# Side-chain swaps in a minibinder against Toxocara canis acyl-CoA-binding-like protein 3

Target, acyl-CoA-binding-like protein 3: MGRSAATSIWRCSDAASSGSRQMEKLPAASMERTMTSMKSQLFKVFKARTRTAMSLDERFQSAVEIVQKLPKEGPVATSNDEKLTFYSLYKQATIGKINIPQPAFYRITERFKWDAWNSLGDMPSDEAKEKYVSTLLDMLEKVSQNMDVFEWLNTDNADPDLPARFTMIGFEK

Starting binder, 80 residues: MPRRLSRREARRRYRRYLRRIRRYLRRYYRNGGGSADAREAYRLAKRALKLLSDNGVSVDWEEDLDEAYEEAEAEYEASS

Folding the sequences together gives this model.
Amino acid sequence: MGRSAATSIWRCSDAASSGSRQMEKLPAASMERTMTSMKSQLFKVFKARTRTAMSLDERFQSAVEIVQKLPKEGPVATSNDEKLTFYSLYKQATIGKINIPQPAFYRITERFKWDAWNSLGDMPSDEAKEKYVSTLLDMLEKVSQNMDVFEWLNTDNADPDLPARFTMIGFEK
Amino acid sequence: MPRRLSRREARRRYRRYLRRIRRYLRRYYRNGGGSADAREAYRLAKRALKLLSDNGVSVDWEEDLDEAYEEAEAEYEASS
């Protein structure tokens, strides 16, 4: 009767951590194409609001990419507890309140992930994004107490996209 | 970093937890899906993760636990 165990367990741990890049510039580009002389002032206001929205969403997207691109082991790597925290905050930020049934206890890793996500309750999406970013910054600050993270970023051990992402989330010297 | 055990000792205890978890998962399948054995395997996994966290040890626990589950299921299917 336990045949369902062979079904897609690994697929559930999935794309939850994938930080797909969103088109943050699309509204500004569209507005530029439709602008008339009077709408030039509206375009300026739209750009200002777009820049603010890009700040949080870009920071969140960059944080997700950092977490995905960090090595699984080594001095700059997430801990076991941090992996569950990032998973839960990502699901809350992108989907919201937990919306899948509680897995059985024998599905141990699925149940750990479910419990972590469920514990966030009704946390709003923007709060989850902010906590994702701040959790990553706290982790990086702790790592920096024991090593020079910025020197590590310049080595072949670090994904070449990481320096830009670190800057985007506000981790600078 | 709070350390109570050496990394070697913490890893050794973690592997003991994994062996016990495997035993309970095998019992779960042999006993026709009784929730008590599954619950005990889950409880031991929680203690194993706390052990790793308390001692600053990083291992791929997700892979280890997924393997333990898959092995118990495959063994039951092959031998039943």
């Amino acid at each position: 009767m336990g045949r369902s165990a062979a079904t897609s367990i690994w697929r559930c741990s999935d794309a939850a951590s994938s930080g797909s890049r969103q088109m943050e510039k699309l509204p500004a580009a569209s507005m530029e194409r439709t602008m008339t002389s009077m709408k030039s002032q509206l375009f300026k206001v739209f750009k200002a609001r777009t820049r603010t929205a890009m700040s949080l969403d870009e920071r969140f997207q960059s944080a997700v990419e950092i977490v995905q691109k960090l090595p699984k082991e080594g001095p700059v790597a997430t801990s076991n507890d941090e992996k569950l925290t990032f998973y839960s905050l990502y699901k809350q930020a992108t989907i919201g309140k937990i919306n899948i049934p509680q897995p059985a206890f024998y599905r141990i890793t699925e149940r750990f992930k479910w419990d972590a996500w469920n514990s966030l309750g009704d946390m709003p999406s923007d709060e989850a994004k902010e906590k994702y970013v701040s959790t990553l910054l706290d982790m990086l600050e702790k790592v920096s107490q024991n090593m020079d993270v910025f020197e590590w970023l310049n080595t072949d051990n670090a994904d070449p996209d990481l320096p830009a992402r670190f800057t985007m989330i506000g981790f600078e010297k | 970093m709070p350390r109570r055990l050496s990394r070697r000792e913490a890893r050794r205890r973690y592997r003991r937890y994994l062996r016990r978890i495997r035993r309970y998962l095998r019992r779960y399948y042999r006993n026709g899906g009784g929730s008590a054995d599954a619950r005990e395997a889950y409880r031991l996994a929680k203690r194993a993760l706390k052990l790793l966290s308390d001692n600053g040890v990083s291992v791929d626990w997700e892979e280890d636990l997924d393997e333990a589950y898959e092995e118990a299921e495959a063994e039951y299917e092959a031998s039943s």

The site is built around the target's F105, Y106 and R107, in a loop, and the helical residues I108, T109, R111, F112 and D115. Beside them lie N80, D81 and L84, also helical. The binder meets this surface with three helices: helix 1 touches Y106, helix 2 runs from F105 across F112 to D81, and helix 3 reaches from N80 over T109 to R107.

Every structure and every change in binding reported here is computed, not measured. Swaps are always in the binder, and each variant is built on and compared with the template, the best design so far.

## 1. I21F/S58Y

I21F/S58Y renders the binder far less potent at binding the target, by prediction. In the template, I21 in helix 1 only grazes the target's I108, and the loop residue S58 only grazes the target's N80. The variant yields no reliable complex, so its contacts cannot be read. One of the two aromatic rings may be hard to accommodate, but there is no telling which. The starting design remains the template.

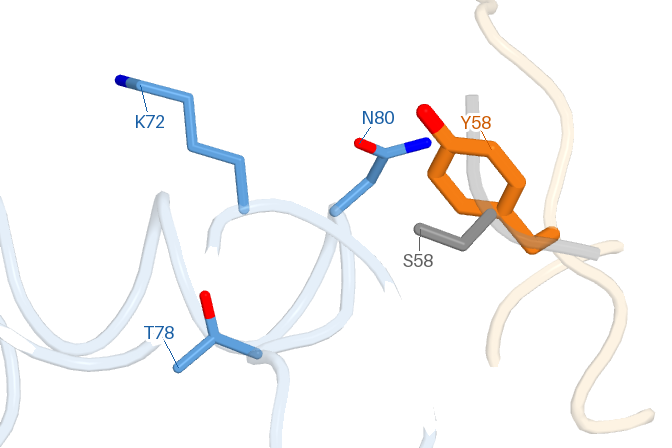
S58Y near the target's K72, T78 and N80, with the old side chain gray, the new one orange and target residues blue. Throughout, dashed lines are the polar contacts of just the one model drawn; the text follows the consensus of the predictions, so the two can differ.

## 2. I21M/E73Y

When I21M/E73Y is introduced, the modelled complex is weaker. The flexible M21 settles against the target's I108, which isoleucine hardly reached, while position 73 in helix 3 makes no lasting contact as either residue. Elsewhere in helix 3, L65 and D66 stop resting on the target's T109, and Y69 leaves R107. Those losses seem to outweigh the new nonpolar contact, and neither swap is kept.

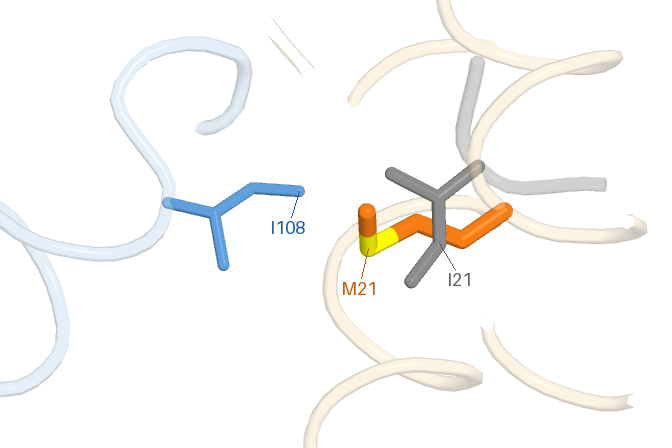
I21M beside the target's I108.

## 3. A38G/Y69H

Against the template, the A38G/Y69H variant wins on predicted affinity. In helix 2, A38 lay against the target's F105 and Y106, which glycine merely brushes. In helix 3, H69 keeps the tyrosine's contact with the target's Y106 but gives up R107. Both sites thus lose contact, which does not explain the gain. The binder's V57 does acquire a backbone hydrogen bond to the target's N80, so smaller residues may let the binder seat differently. Both swaps enter the template.

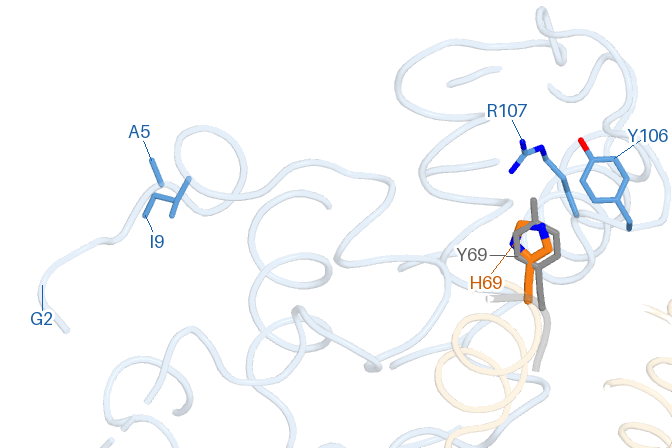
Y69H with the target's I9, Y106 and R107.

## 4. Y42A/E62K

For Y42A/E62K, the computed binding verdict is strongly unfavorable. Y42 in helix 2 lies among the target's F105, I108, R111 and F112 and hydrogen-bonds to D115. E62 in helix 3 touches the target's T109 and forms a salt bridge with K113. Alanine removes both ring and hydroxyl, and lysine would bring a positive charge toward K113. Either could account for the lack of a trustworthy complex, and the template stands.

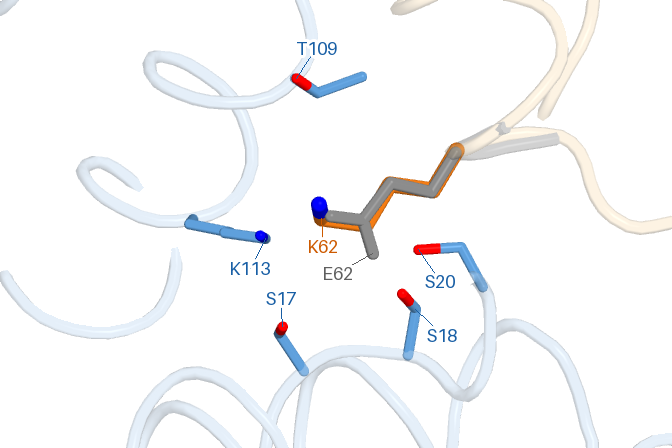
E62K laid onto the template's pose, near the target's T109 and K113.

## 5. Y28M/G38L

With Y28M/G38L, predicted binding comes out much weaker than for the template. Y28 in helix 1 rested on the target's Y106, whereas M28 finds no stable partner. L38 reaches the target's F105, and H69 gains a hydrogen bond to the backbone of Y106. However, the binder's L25 loses Y106 and I108, and its R39 loses F105. Helix 1 coming away from the target is a plausible cause, though it cannot be pinned on either swap. Both are dropped.

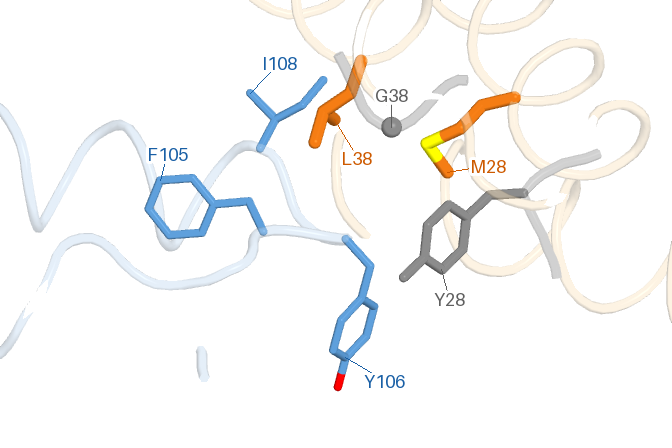
G38L and Y28M with the target's F105, Y106 and I108.

## 6. A45K/D66Q

A45K/D66Q is predicted to render the binder far less potent, and no dependable complex emerges. A45 in helix 2 sits against the target's I108 and F112, a close, nonpolar setting that probably suits a long, charged lysine poorly. D66 in helix 3 touches and hydrogen-bonds to the target's T109, and the longer glutamine might miss that geometry. The two effects cannot be separated, and the template is unchanged.

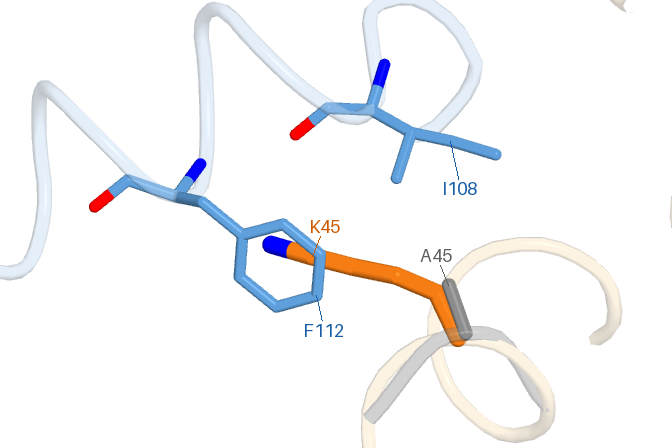
A45K laid onto the template's pose, beside the target's I108 and F112.

## 7. A41E/Y42L

When A41E/Y42L is introduced, the complex is expected to be far weaker. Both positions lie in helix 2, where A41 lightly touches the target's I108. Glutamate would put a charge beside that hydrophobic residue. Leucine cannot make the Y42 hydrogen bond to the target's D115 and offers less surface to F105 and F112. These are inferences from the template, since the variant has no credible placement. It is set aside.

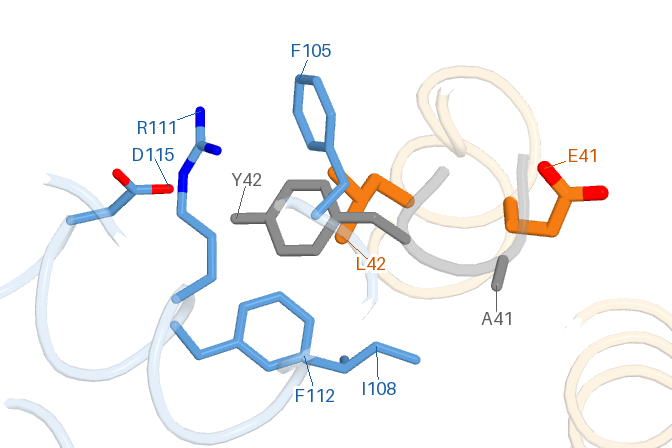
Y42L and A41E laid onto the template's pose, with the target's F105, I108, R111, F112 and D115.

## 8. V59A/D66Y

The V59A/D66Y variant loses to the template on modelled affinity. Loop position 59 skims the target's N80 as either valine or alanine. Y66 makes only glancing contact with the target's T109, without the aspartate's hydrogen bond, and the backbone bond from the binder's V57 to N80 also disappears. Losing these polar links is a likely reason for the decline. Neither swap carries forward.

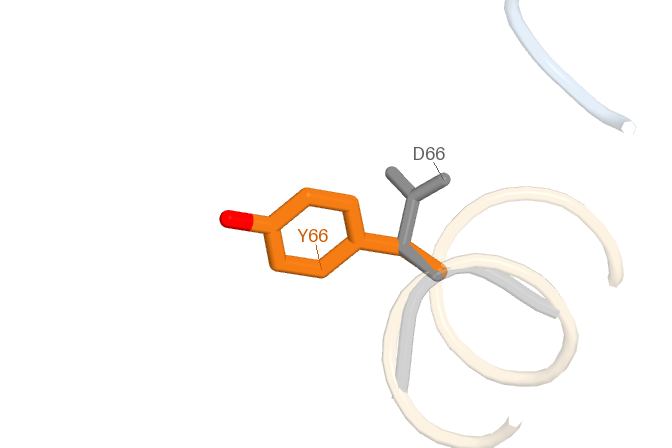
D66Y, with the old binder laid onto the new pose and no target residue close enough to be drawn.

## 9. Y42M/L65F

Looking at Y42M/L65F, the predicted verdict is heavily unfavorable. M42 retains the target's I108, R111 and F112 but loses F105 and the hydrogen bond to D115. In helix 3, F65 contacts the target's I108 and F112 where leucine contacted T109. The binder's W61 picks up T109, while L25 lets go of I108. Alanine, leucine and methionine at 42 have now all accompanied large losses, which suggests that the tyrosine matters, although each came with a second swap. The template keeps Y42 and L65.

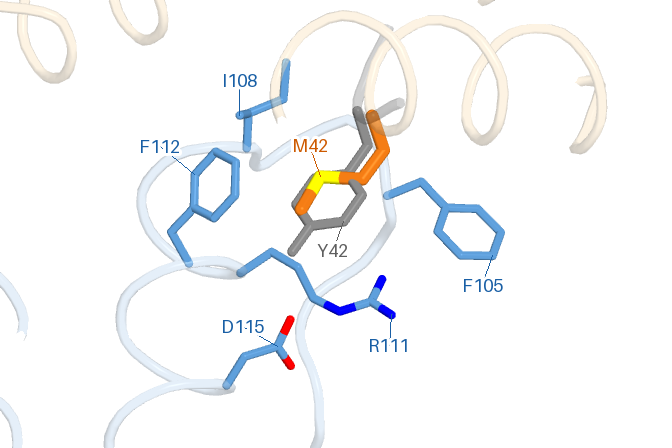
Y42M among the target's F105, I108, R111, F112 and D115.

## 10. S58N/E70D

With S58N/E70D, computed binding is stronger than for the template. Where S58 just brushed the target's N80, N58 hydrogen-bonds to the backbone of the target's T78. A compact amide suits an exposed backbone, and may fit here more easily than the tyrosine of variant 1. Position 70 in helix 3 has no persistent target contact before or after. The new bond is the visible explanation, though N58 is not tested alone. The pair joins the template.

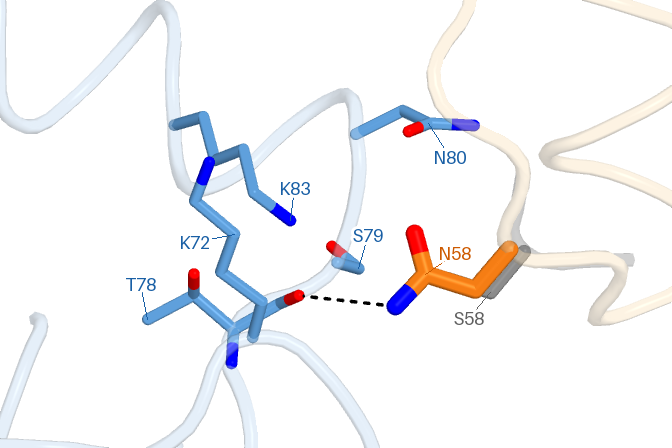
S58N near the target's T78, S79 and N80.

## 11. Y28T/L49E

Y28T/L49E leaves the binder neither more nor less potent in the prediction. T28 still touches the target's Y106, so that contact does not require a ring. In helix 2, L49 lay against the target's F112, whereas E49 sits near the like-charged D81. The binder's S53 loses its hydrogen bond to D81, and W61 loses the target's L84. These changes look costly, and the contacts do not explain the tie. The template is retained.

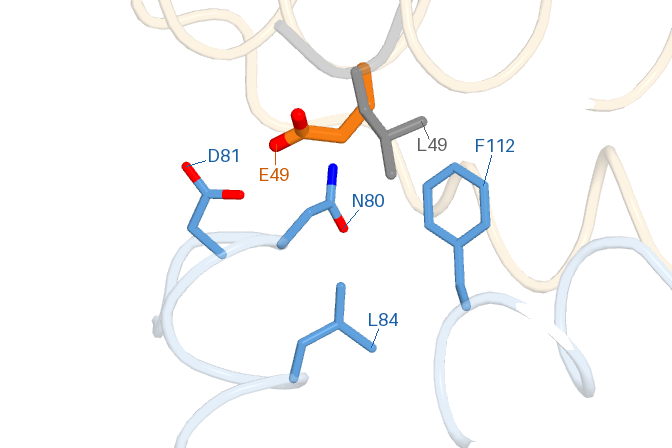
L49E with the target's N80, D81, L84 and F112.

## 12. K46E/E62D

When K46E/E62D is introduced, the modelled complex is about as tight as before. Position 46 in helix 2 leans on the target's F112 with either charge, presumably through the side chain's carbon stem. The shorter D62 loses the salt bridge to the target's K113 and only skims K83 and T109. The binder's N58 gains the target's S79, and its D60 comes near a like-charged glutamate. The K113 bridge appears dispensable, but the swaps are not adopted.

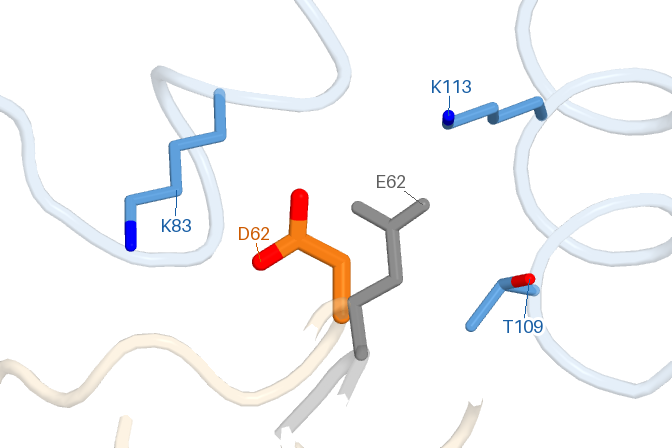
E62D near the target's K83, T109 and K113.

## 13. G38M/E62D

Against the template, G38M/E62D ties on predicted affinity. The binder shifts, and M38 lies across the target's F105, Y106 and I108, so this position can hold a large residue. D62 trades the target's T109 and K113 for a salt bridge with K83. The binder's D60 also pairs with K83, its E63 pairs with the target's K72, and L49 reaches N80. In exchange, L25 and Y28 leave Y106, and R39 leaves F105. Gains and losses seem to cancel, and the template stays.

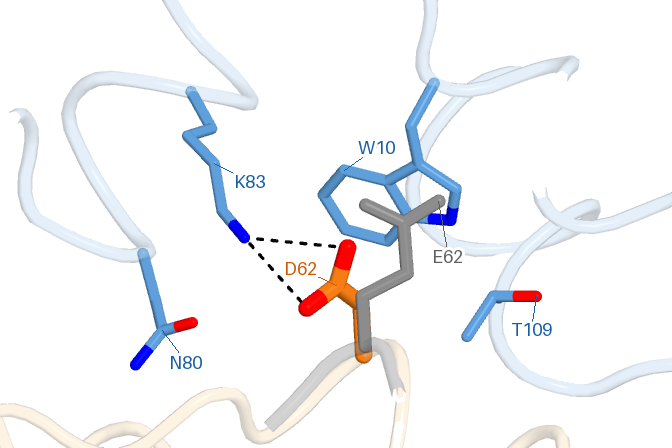
E62D, with the old binder laid onto the new pose, near the target's W10, N80, K83 and T109.

## 14. W61L/E62F

The computed verdict on W61L/E62F is favorable. In helix 3, W61 hydrogen-bonded to the target's N80 and covered N80, L84, T109 and F112. The binder now shifts so that F62 covers all four, plus the target's W10, while L61 bonds to N80 through the backbone. The K113 salt bridge is gone. The binder's L49 gains N80, L65 moves from T109 to I108, and A45 loses I108. In effect the aromatic anchor moves one position along, where it plausibly fills this largely nonpolar patch better. The two swaps are adopted together.

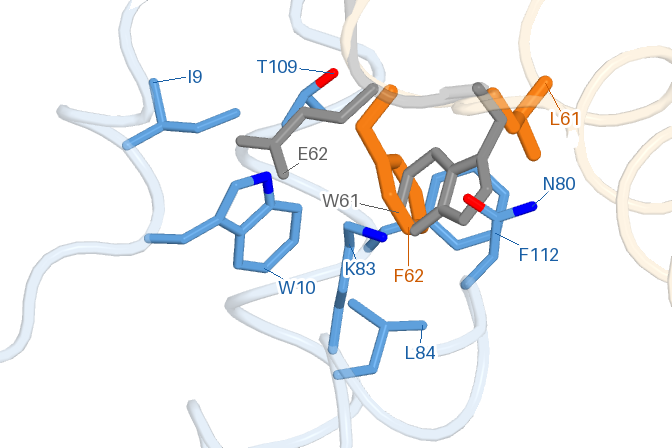
E62F and W61L, with the old binder laid onto the new pose, among the target's W10, N80, L84, T109 and F112.

## 15. L25W/F62H

With L25W/F62H, predicted binding comes out far weaker than for the template. The binder shifts again, and W25 in helix 1 contacts the target's F105 and Y106, where leucine contacted Y106 and I108. H62 keeps only the target's T109, abandoning W10, N80, L84 and F112. The binder's D66 gains a hydrogen bond to the T109 backbone, but Y28 loses Y106, Y42 loses F105, and V59 loses its backbone bond to N80. With W61 already gone, the more polar histidine probably leaves the patch unfilled, though W25 may share the blame. Neither swap is kept.

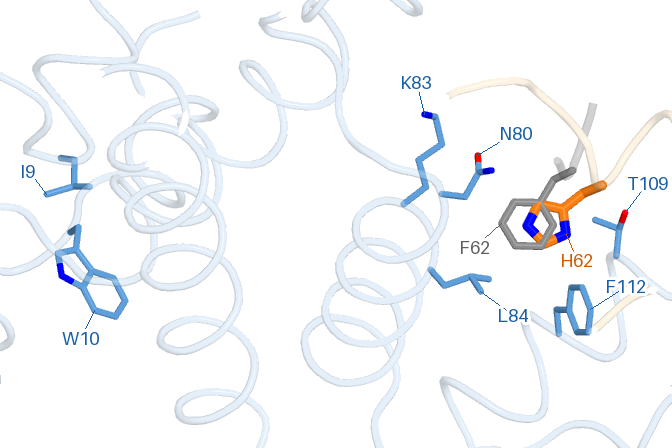
F62H with the target's W10, N80, L84, T109 and F112.

## The resulting design

Variant 14 is the best overall, carrying A38G, S58N, W61L, E62F, Y69H and E70D. It is predicted to bind far better than the starting design, and its interface is modelled with confidence.

Final binder: MPRRLSRREARRRYRRYLRRIRRYLRRYYRNGGGSADGREAYRLAKRALKLLSDNGVNVDLFEDLDEAHDEAEAEYEASS

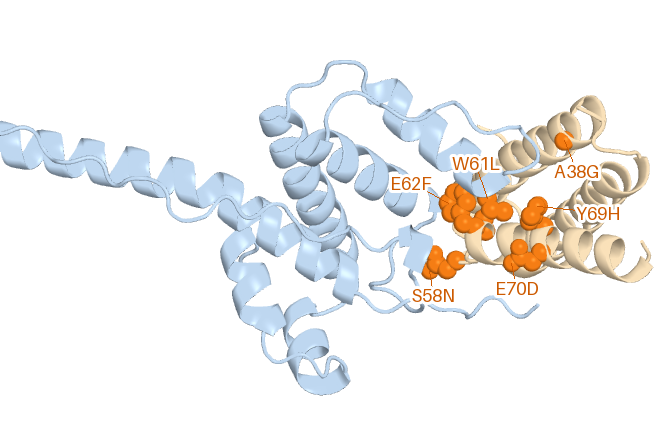
The whole final complex, with the target pale blue, the binder pale orange and the side chains that differ from the start as orange spheres.

## What this target wants

The predictions favor two aromatic anchors on the binder. One is tyrosine at 42, lying among the target's F105, I108, R111 and F112 with a hydrogen bond to D115. The other is phenylalanine at 62, paired with leucine at 61, covering the target's W10, N80, L84, T109 and F112. Around them, the binder's A45, K46, L49 and L65 enclose F112, while L25, Y28, Y29 and H69 surround Y106 and R39 rests on F105.

At the edges, the models favor short polar links: the binder's S53 to the target's D81, D66 to T109, and the backbone at 59 and 61 to N80. Asparagine at 58 accompanies a gain, although its bond to T78 is not evident in the final complex. Positions 28, 38, 46 and 49 each accept a quite different residue in some pairing, and the salt bridge to the target's K113 is not needed.

The predictions argue against replacing Y42, placing charges at 41 or 45 beside the target's I108, giving up the aspartate at 66, or leaving 61 and 62 without a hydrophobic ring. Since every swap comes in a pair, these cautions remain inferences. A bulkier residue that adds a local contact is not favored when the helices lose their hold elsewhere.